Interviewer: The target is an acetyltransferase from Leptospira: MQKEFTFYKNYREKEKLREAFFQFTPKALYGADFRLWYQLGFWENSYIPYSFFKDEIIVSNASVCEIKIILNGQEFDAVQLATVGTLPEYQHQGLSRKLIEHILEDYKSKTSFFFYLETKTY

The starting antibody Fv is: VH: EVQLVQSGAEVKKPGASVKVSCKASGYNIIIFIIHWVRQAPGQGLEWIGGILLLFGKAIYRRKFQGRVTMTADTSTSTVYMELSSLRSEDTAVYYCARLSTTEFDYWGQGTLVTVSS VL: DVQVTQSPSSLSASVGDRVTITCRSSQSSKDSYGKDLLSWYLHKPGKAPQLLIYEASNRASGVPDRFSGSGSGTDFTLTISSLQPEDFATYYCMQIAPGTITFGQGTKVEIK

Modelled complex:
């Protein structure tokens, strides 16, 4: 039961994984329509999902939005965490924590500025 | 209920810029696209572009690329459209509208921008 | 470049008439789920546009059942079964396509 999850990140160009993301996000972020956003060109390289999959279905996700912030007239790279959620039957197993740890590891040498977007979780 | 309330009418000279605001209430502006649509006198509706705060991104119709900037202030739930290098052809009513799934379900009241010498 | 053409550009009608407006696109309106990303709006001078029909055939909340939409792919129709005094307006179809949103040029419905 424990090690049946597959980790993928940055899979916008992989049609099957992208489709799984479209099926997941309405469950994790009320009102969001990532299929429409992809079709209109809003989903670009700066939006990076980090997800655990089971049998081609996403069970947990945390996404990075690469952004720039201005502090005292200077521009800095920053990361906004978004679309954080775990399906109810997979909660309380540390999946979201593991996804955030992957993100922090990937960005530890790139920025110290992390923010998150408050979202509803099932 | 969802409401989009726009700033008031503007009169500008050619070559100036205008910044129109759209204050949203009754929903989370981060997860919906706010679009800008205009109508010049005697013309149809024309899409200008849209902004989605979740990705920190705006998209613009090619015709307006380089002259339009869309920004937002999440602390006030307000979206802005700035159009520069104004010409008389830019005289129009400018609307903000929320794109839901496949449709503009809520519209602002419109802002008349007049460009004249 | 997506081109969306409405027909007719204008028409004159009386209260009680059946009115039909067509919308044709240079590209299919279907998304990857087979939904038609085509909507219809009513616009009167001095007012914001009002949504009538979304996803080709679904009436928006509060829209009278005399308004109906039909069609699929590239060809769509808005029908008003019995025109009322408040229906004299300009009507627009709108299509969502990859990277762009396109309105038809409009159809003005005038009193005869």
């Amino acid at each position: 039961m424990q090690k049946e999850f597959t980790f993928y990140k940055n899979y916008r160009e992989k049609e099957k994984l992208r489709e799984a993301f479209f099926q997941f996000t309405p469950k994790a972020l009320y009102g969001a329509d990532f299929r429409l956003w992809y079709q209109l060109g809003f989903w670009e390289n700066s939006y990076i999902p980090y997800s655990f999959f089971k049998d081609e279905i996403i069970v947990s996700n945390a996404s990075v939005c690469e952004i720039k912030i201005i502090l005292n007239g200077q521009e800095f790279d920053a990361v906004q965490l978004a679309t954080v959620g775990t399906l109810p039957e997979y909660q309380h197993q540390g999946l979201s924590r593991k996804l955030i740890e992957h993100i922090l590891e990937d960005y530890k040498s790139k920025t110290s500025f992390f923010f998150y977007l408050e979202t509803k979780t099932y | 209920e969802v409401q989009l309330v726009q700033s008031g009418a503007e009169v500008k000279k050619p070559g100036a810029s205008v910044k129109v605001s759209c204050k949203a209430s009754g929903y989370n502006i981060i997860i919906f696209i706010i679009h800008w649509v205009r109508q010049a006198p005697g013309q149809g509706l024309e899409w200008i572009g849209g902004i989605l705060l979740l990705f920190g991104k705006a998209i613009y119709r090619r015709k307006f690329q380089g002259r339009v900037t869309m920004t937002a202030d999440t602390s006030t739930s307000t979206v802005y459209m700035e159009l520069s290098s104004l010409r008389s052809e830019d005289t129009a009513v400018y609307y903000c509208a929320r794109l839901s799934t496949t449709e503009f379900d809520y519209w602002g009241q419109g802002t008349l921008v007049t460009v004249s010498s | 470049d997506v081109q969306v053409t409405q027909s007719p550009s204008s028409l004159s009608a009386s209260v009680g008439d059946r009115v039909t407006i067509t919308c044709r696109s240079s590209q299919s309106s279907k998304d990857s789920y087979g939904k038609d990303l085509l909507s219809w709006y009513l616009h009167k001078p001095g007012k914001a546009p009002q949504l009538l029909i979304y996803e080709a055939s679904n009436r928006a909340s509060g829209v009278p059942d005399r308004f109906s939409g039909s069609g699929s792919g590239t060809d769509f129709t808005l029908t008003i079964s019995s025109l009322q005094p408040e229906d004299f307006a300009t009507y627009y179809c709108m299509q969502i396509a990859p990277g762009t949103i396109t309105f038809g040029q409009g159809t003005k419905v005038e009193i005869k």

Designer: All structures and changes in binding here are computed predictions, not measurements.

Interviewer: With each chain numbered sequentially, the first trial changes VH leucine 54 to methionine and VL aspartate 31 to threonine. What happens?

Designer: The pair is predicted to improve binding greatly, and becomes the incumbent, the design that further substitutions build on. VH Leu54 rests against target Phe34 and Trp37; methionine keeps Trp37 and trades Phe34 for Leu117, perhaps because its flexible chain fits this hydrophobic patch better. VL position 31 goes from grazing target Arg35 to grazing Gln39. Neither substitution can be credited alone.

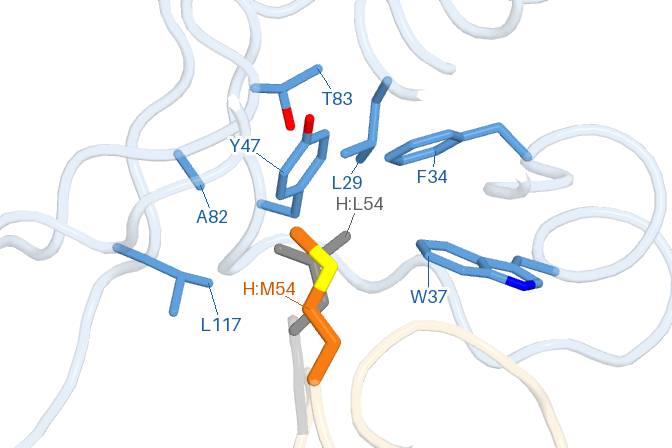
VH leucine 54 to methionine, with the old side chain gray, the new one orange, and target residues including Phe34, Trp37 and Leu117 blue. These views use one predicted model apiece and draw its polar contacts as dashes; the discussion ignores those that don't recur across predictions.

Interviewer: What about VH isoleucine 33 to tyrosine with VH leucine 52 to isoleucine?

Designer: They are predicted to impair binding severely. Both original side chains lie against target Trp37 and Phe42, and VH Ile33 also meets target Leu36. The variant has no reliable pose, so I can only infer that a large ring or altered branching fits poorly there.

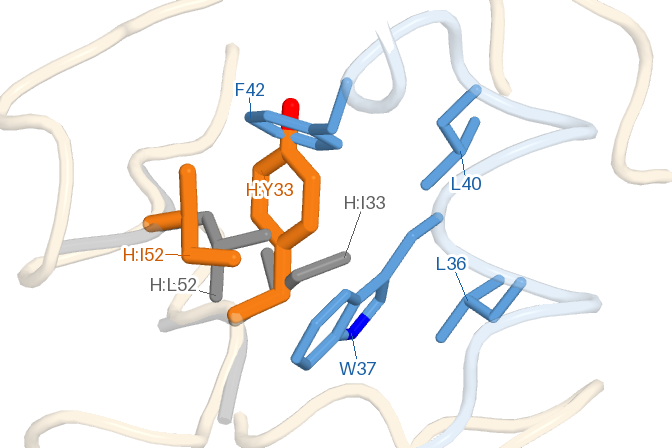
VH isoleucine 33 to tyrosine and leucine 52 to isoleucine, overlaid on the incumbent's pose beside target Trp37 and Phe42.

Interviewer: And VH isoleucine 33 to valine with VH leucine 52 to lysine?

Designer: This too is predicted to impair binding greatly, and the variant cannot be placed with confidence. Valine would offer less surface to target Leu36, Trp37 and Phe42, while lysine would bring a charge up to the aromatic rings. Either could be costly.

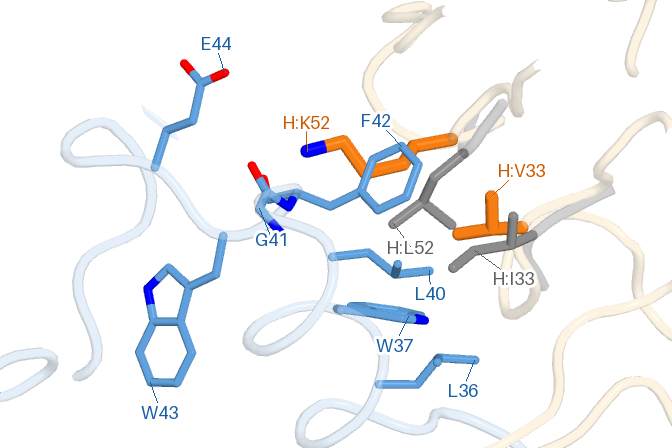
VH isoleucine 33 to valine and leucine 52 to lysine, overlaid on the incumbent's pose near target Leu36, Trp37 and Phe42.

Interviewer: The next trial pairs VH isoleucine 33 to asparagine with VH glycine 50 to glutamate.

Designer: A large impairment of binding is predicted, without a dependable pose. VH Gly50 only brushes target Phe42, and glutamate may find neither room nor a partner for its charge there. Asparagine, meanwhile, puts a polar amide where isoleucine makes hydrophobic contacts.

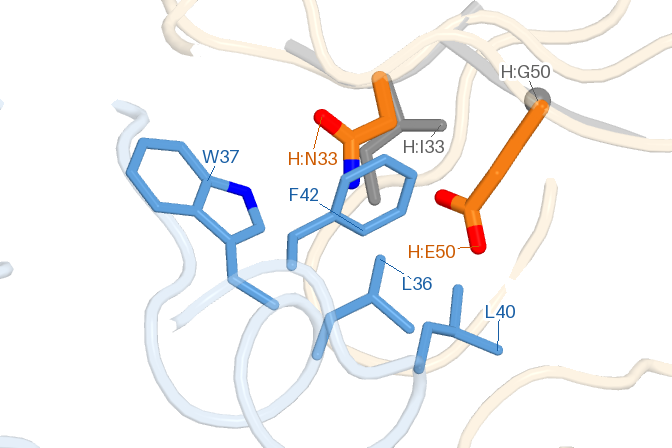
VH isoleucine 33 to asparagine and glycine 50 to glutamate, overlaid on the incumbent's pose by target Leu36, Trp37 and Phe42.

Interviewer: How do VH phenylalanine 32 to leucine and VL threonine 100 to tyrosine fare?

Designer: Together they are predicted to impair binding, so the incumbent stays. VH Phe32 leans on target Gly31, whereas leucine finds no lasting contact. VL position 100 skims target Leu40 either way, though VL Pro98 loses target Gln39. Either substitution could be responsible.

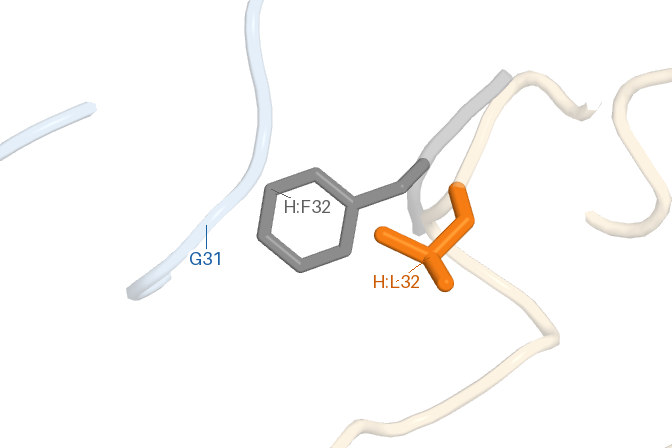
VH phenylalanine 32 to leucine, with target Gly31.

Interviewer: What comes of VH phenylalanine 55 to isoleucine plus VH lysine 57 to asparagine?

Designer: The prediction is impaired binding. VH Phe55 touches target Trp37, Phe42 and Tyr47, but isoleucine keeps only Tyr47. VH Asn57 hydrogen-bonds to target Glu44 and the Phe42 backbone, giving up lysine's salt bridge to Glu44 and its bond to the Gly41 backbone. The new bonds apparently cannot make up for the lost ring and charge.

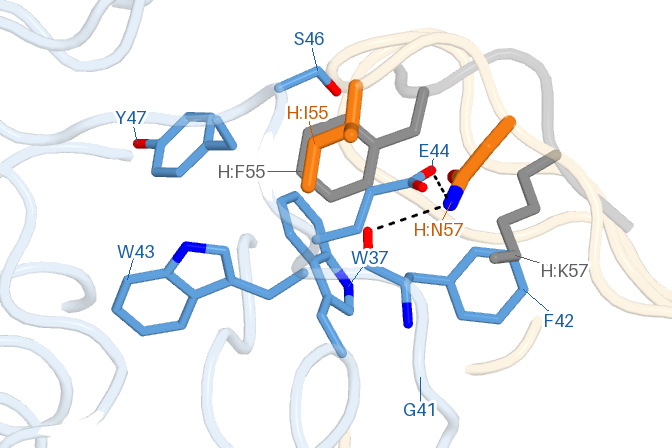
VH phenylalanine 55 to isoleucine and lysine 57 to asparagine, with target Trp37, Phe42, Glu44 and Tyr47.

Interviewer: What does VH asparagine 28 to glycine do by itself?

Designer: It is predicted to improve binding, and is carried forward. Asparagine has no stable contact and glycine merely grazes target Thr121, so direct contact explains little. Nearby, VH Tyr27 gains target Tyr30, and VH Ile31 swaps packing against target Trp37 for a hydrogen bond from its backbone. Glycine's flexibility may let the loop settle better.

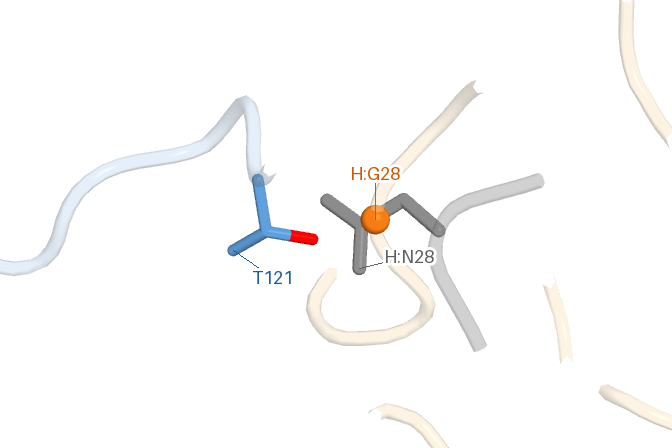
VH asparagine 28 to glycine, with target Thr121.

Interviewer: And VH leucine 99 to isoleucine?

Designer: Predicted binding is essentially unchanged, and leucine stays. Both isomers only just reach target Leu36, which may be why their branching matters little.

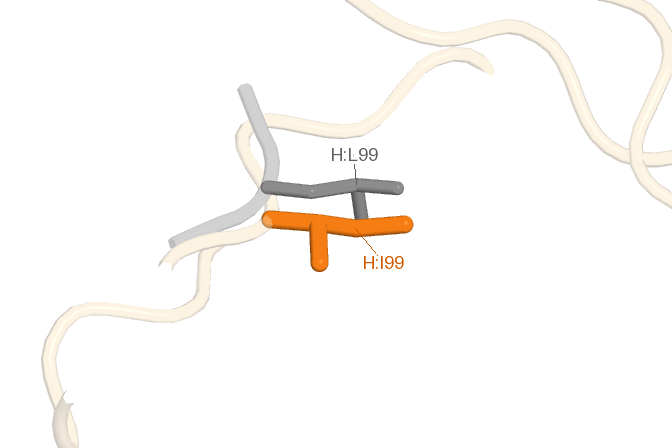
VH leucine 99 to isoleucine, with no target residue near enough to draw.

Interviewer: Next come VH isoleucine 31 to leucine and VL alanine 97 to serine.

Designer: These are predicted to improve binding, and both join the incumbent. VH Leu31 keeps the contacts with target Ala32 and Thr119 and the hydrogen bond to Trp37, and adds packing against Trp37 and Thr83. VL position 97 stays at the fringe of target Gln39 and Leu40. Elsewhere, VL Glu55 gains a salt bridge to target Arg35, while VH Phe32 loses target Gly31 and Ala32. Leucine's shape is a plausible cause, but it is not tested alone.

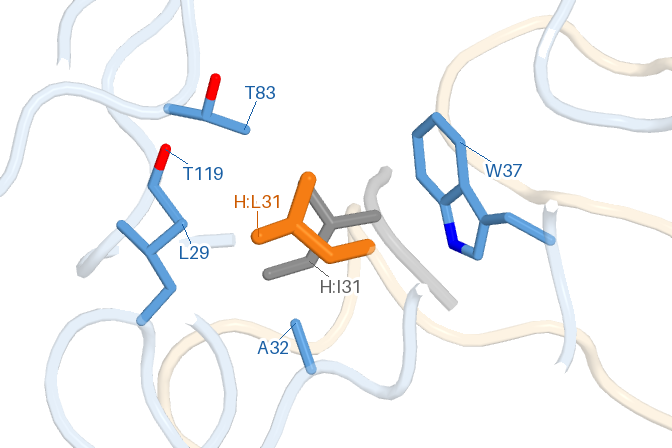
VH isoleucine 31 to leucine, among target Ala32, Trp37, Thr83 and Thr119.

Interviewer: What about VH glycine 28 to tryptophan with VL isoleucine 96 to threonine?

Designer: That combination is predicted to impair binding sharply. In the current incumbent, VH Gly28 makes backbone-to-backbone hydrogen bonds with target Thr119 and Tyr122. Tryptophan loses them and lies against target Tyr30 and Thr119 instead. VL Thr96 keeps target Gln39 but lacks isoleucine's contact with Leu36. Both the backbone pairing and the hydrophobic contact may matter.

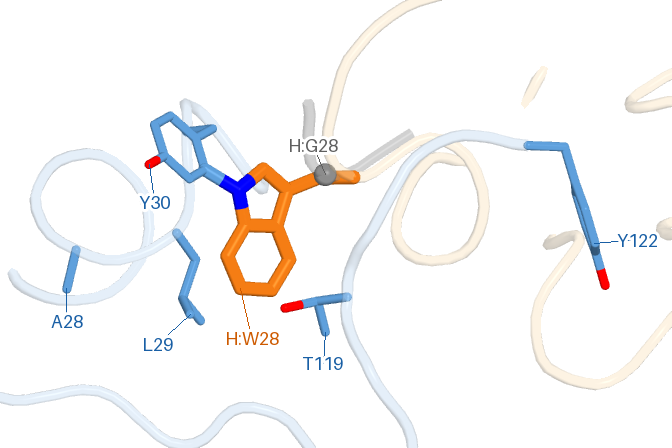
VH glycine 28 to tryptophan, with target Tyr30, Thr119 and Tyr122.

Interviewer: And VH serine 100 to tryptophan alongside VL threonine 100 to isoleucine?

Designer: Binding is predicted to be heavily impaired, and no trustworthy pose emerges. VH Ser100 hydrogen-bonds to target Asp33, and tryptophan may be too bulky to stand in for it. VL Thr100 has only a glancing contact with target Leu40, though its replacement could contribute.

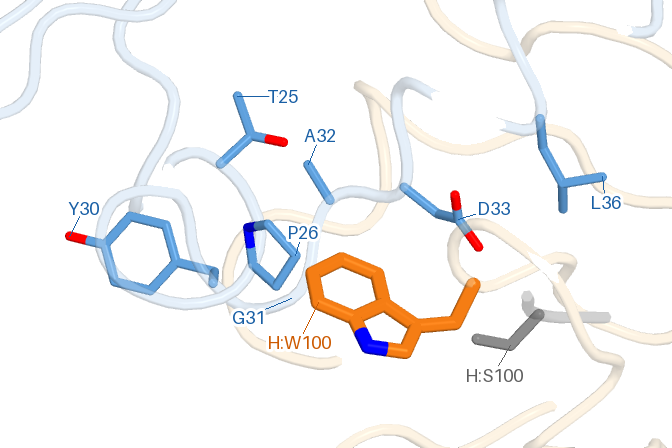
VH serine 100 to tryptophan, overlaid on the incumbent's pose near target Gly31, Asp33 and Leu36.

Interviewer: How does the design respond to VH leucine 52 to proline and VH phenylalanine 55 to proline?

Designer: The prolines are predicted to impair binding greatly, leaving the pose uncertain. In the incumbent, VH Leu52 covers target Trp37 and Phe42, and VH Phe55 meets target Trp37 and Cys65. Proline has little reach and restricts the backbone, so it may both remove packing and distort the loop.

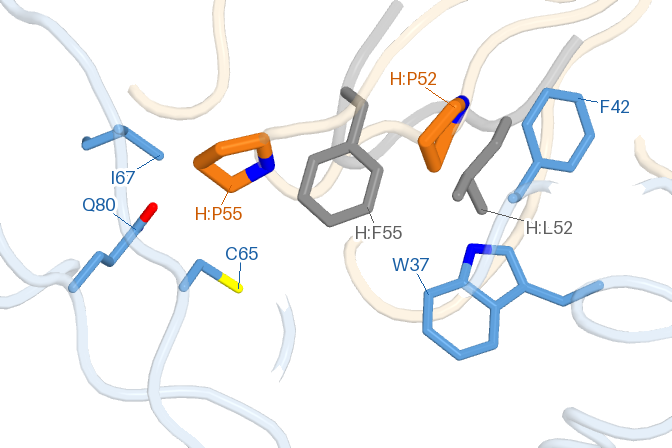
VH leucine 52 to proline and phenylalanine 55 to proline, with target Trp37, Phe42 and Cys65.

Interviewer: Then we have VH leucine 31 to isoleucine with VH serine 100 to phenylalanine.

Designer: A severe impairment is predicted, again with no credible pose. The substitutions put at risk VH Leu31's packing on target Trp37 and Thr83, and VH Ser100's bond to target Asp33. Earlier incumbents hold a pose with VH Ile31, so I suspect the phenylalanine more, although this trial does not separate them.

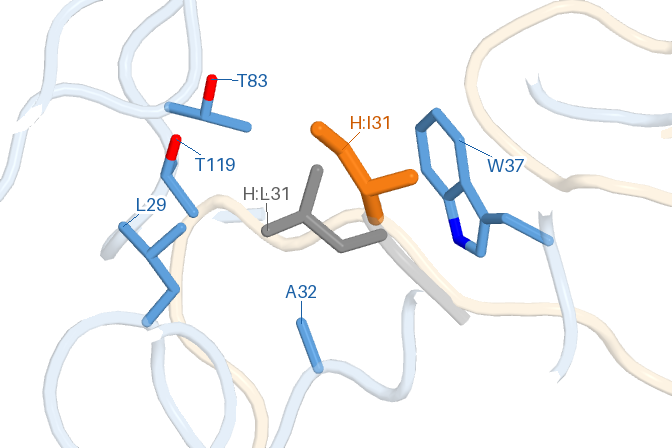
VH leucine 31 to isoleucine, overlaid on the incumbent's pose among target Ala32, Trp37, Thr83 and Thr119.

Interviewer: What does VL lysine 35 to tyrosine do?

Designer: It leaves predicted binding about the same, and is not kept. Lysine hardly reaches target Glu19 and Arg35, whereas tyrosine rests on both and hydrogen-bonds to Glu19. The contacts do not explain why this brings no gain.

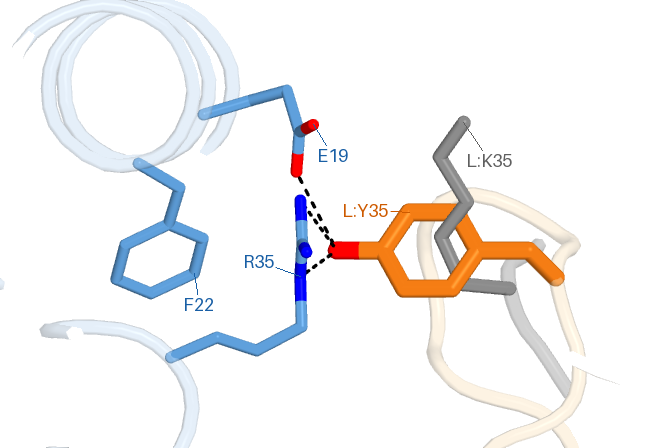
VL lysine 35 to tyrosine, with target Glu19, Phe22 and Arg35.

Interviewer: And VH leucine 52 to methionine with VL serine 32 to arginine?

Designer: They are predicted to impair binding badly, and the new contacts cannot be assigned reliably. Methionine is hydrophobic but may not match leucine's fit against target Trp37 and Phe42. VL Ser32 lightly touches target Glu15 and Arg18, where arginine could be crowded or repelled by Arg18.

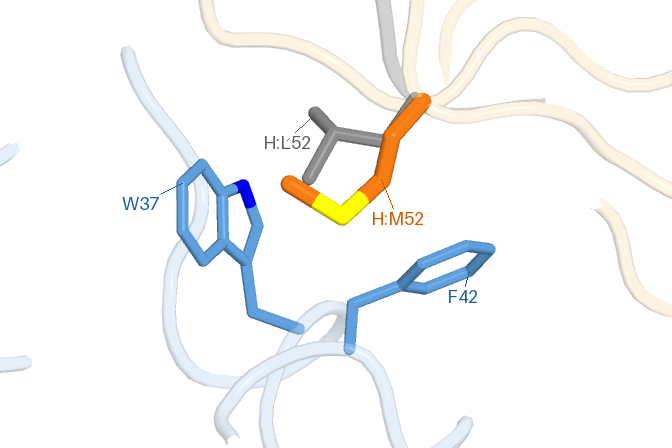
VH leucine 52 to methionine, overlaid on the incumbent's pose beside target Trp37 and Phe42.

Interviewer: What follows from VH tyrosine 27 to glutamate and VH serine 100 to asparagine?

Designer: Strongly impaired binding is the prediction. VH Tyr27 lies against target Tyr30 and Lys120, and glutamate retains only Tyr30, despite a charge that might suit lysine. VH Asn100 loses serine's bond to target Asp33 and just brushes Gly31 and Leu36. VH Leu31 and VH Ile33 also stop packing against target Trp37, suggesting that the disturbance spreads.

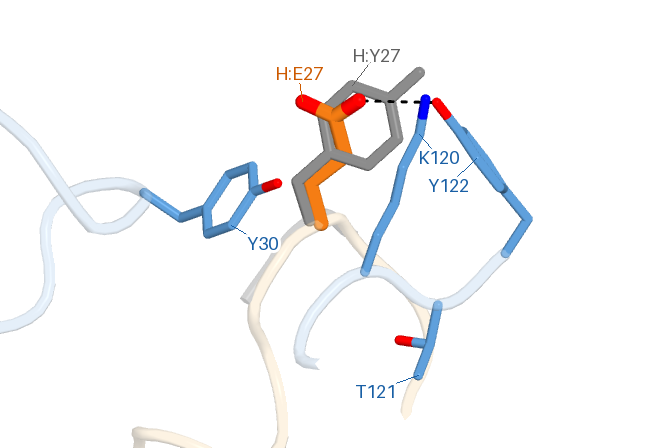
VH tyrosine 27 to glutamate, with target Tyr30 and Lys120.

Interviewer: How about VH isoleucine 33 to methionine with VL tyrosine 33 to phenylalanine?

Designer: This pair is predicted to impair binding greatly. VH Met33 keeps target Leu36, Trp37 and Phe42 and adds Leu40, while the VL ring moves from target Glu15 to Glu19, Gln23 and Arg35. However, VH Tyr27 loses target Tyr30, VH Gly28 its bond to target Thr119, and VH Leu31 its contact with target Ala32. The local gains may come at the price of unseating that loop.

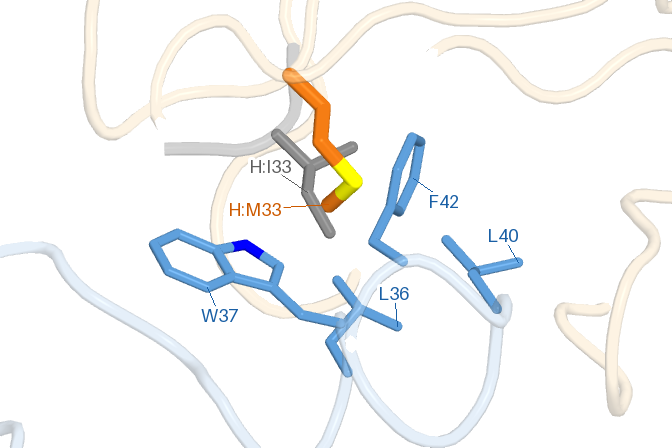
VH isoleucine 33 to methionine, with target Leu36, Trp37, Leu40 and Phe42.

Interviewer: Which design is best overall?

Designer: It is the incumbent from the ninth trial: VH: EVQLVQSGAEVKKPGASVKVSCKASGYGIILFIIHWVRQAPGQGLEWIGGILLMFGKAIYRRKFQGRVTMTADTSTSTVYMELSSLRSEDTAVYYCARLSTTEFDYWGQGTLVTVSS VL: DVQVTQSPSSLSASVGDRVTITCRSSQSSKTSYGKDLLSWYLHKPGKAPQLLIYEASNRASGVPDRFSGSGSGTDFTLTISSLQPEDFATYYCMQISPGTITFGQGTKVEIK

It carries VH asparagine 28 to glycine, isoleucine 31 to leucine and leucine 54 to methionine, plus VL aspartate 31 to threonine and alanine 97 to serine. Together these are predicted to improve binding greatly over the start, with a confidently modelled interface.

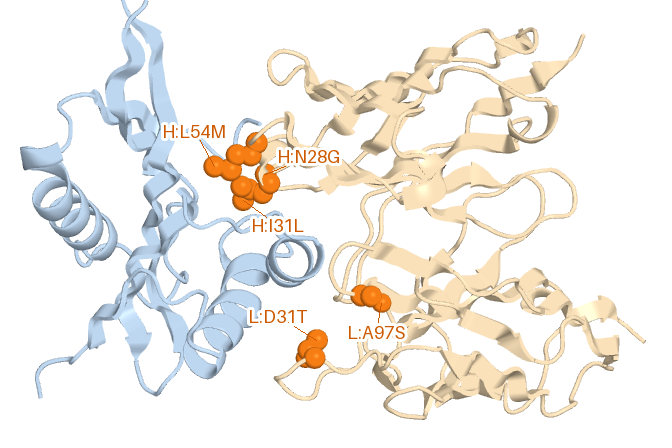
The whole final complex, with the target pale blue, the binder pale orange and side chains that differ from the start as orange spheres.

Interviewer: So what does this target want from a binder?

Designer: The predictions favor closely fitted hydrophobic side chains around target Leu36, Trp37, Leu40 and Phe42. VH supplies Leu31, Ile33, Leu52, Phe55 and Ile59, and VL supplies Ile96 and Ile101, while VH Met54 reaches target Leu117. They also favor aromatic VH Tyr27 beside VH Gly28, whose backbone pairs with target Thr119 and Tyr122. That glycine is the only improvement isolated in a trial.

The favored polar partners are small VH Ser100 and VH Thr101 for target Asp33, positive VH Lys57 for target Glu44, and negative VL Glu55 for target Arg35.

The predictions discourage replacing VH Ile33 or VH Leu52, even conservatively, enlarging VH Gly28 or VH Ser100, and removing the ring of VH Phe55, though these warnings rest on paired substitutions. Extra contacts alone do not ensure better predicted binding.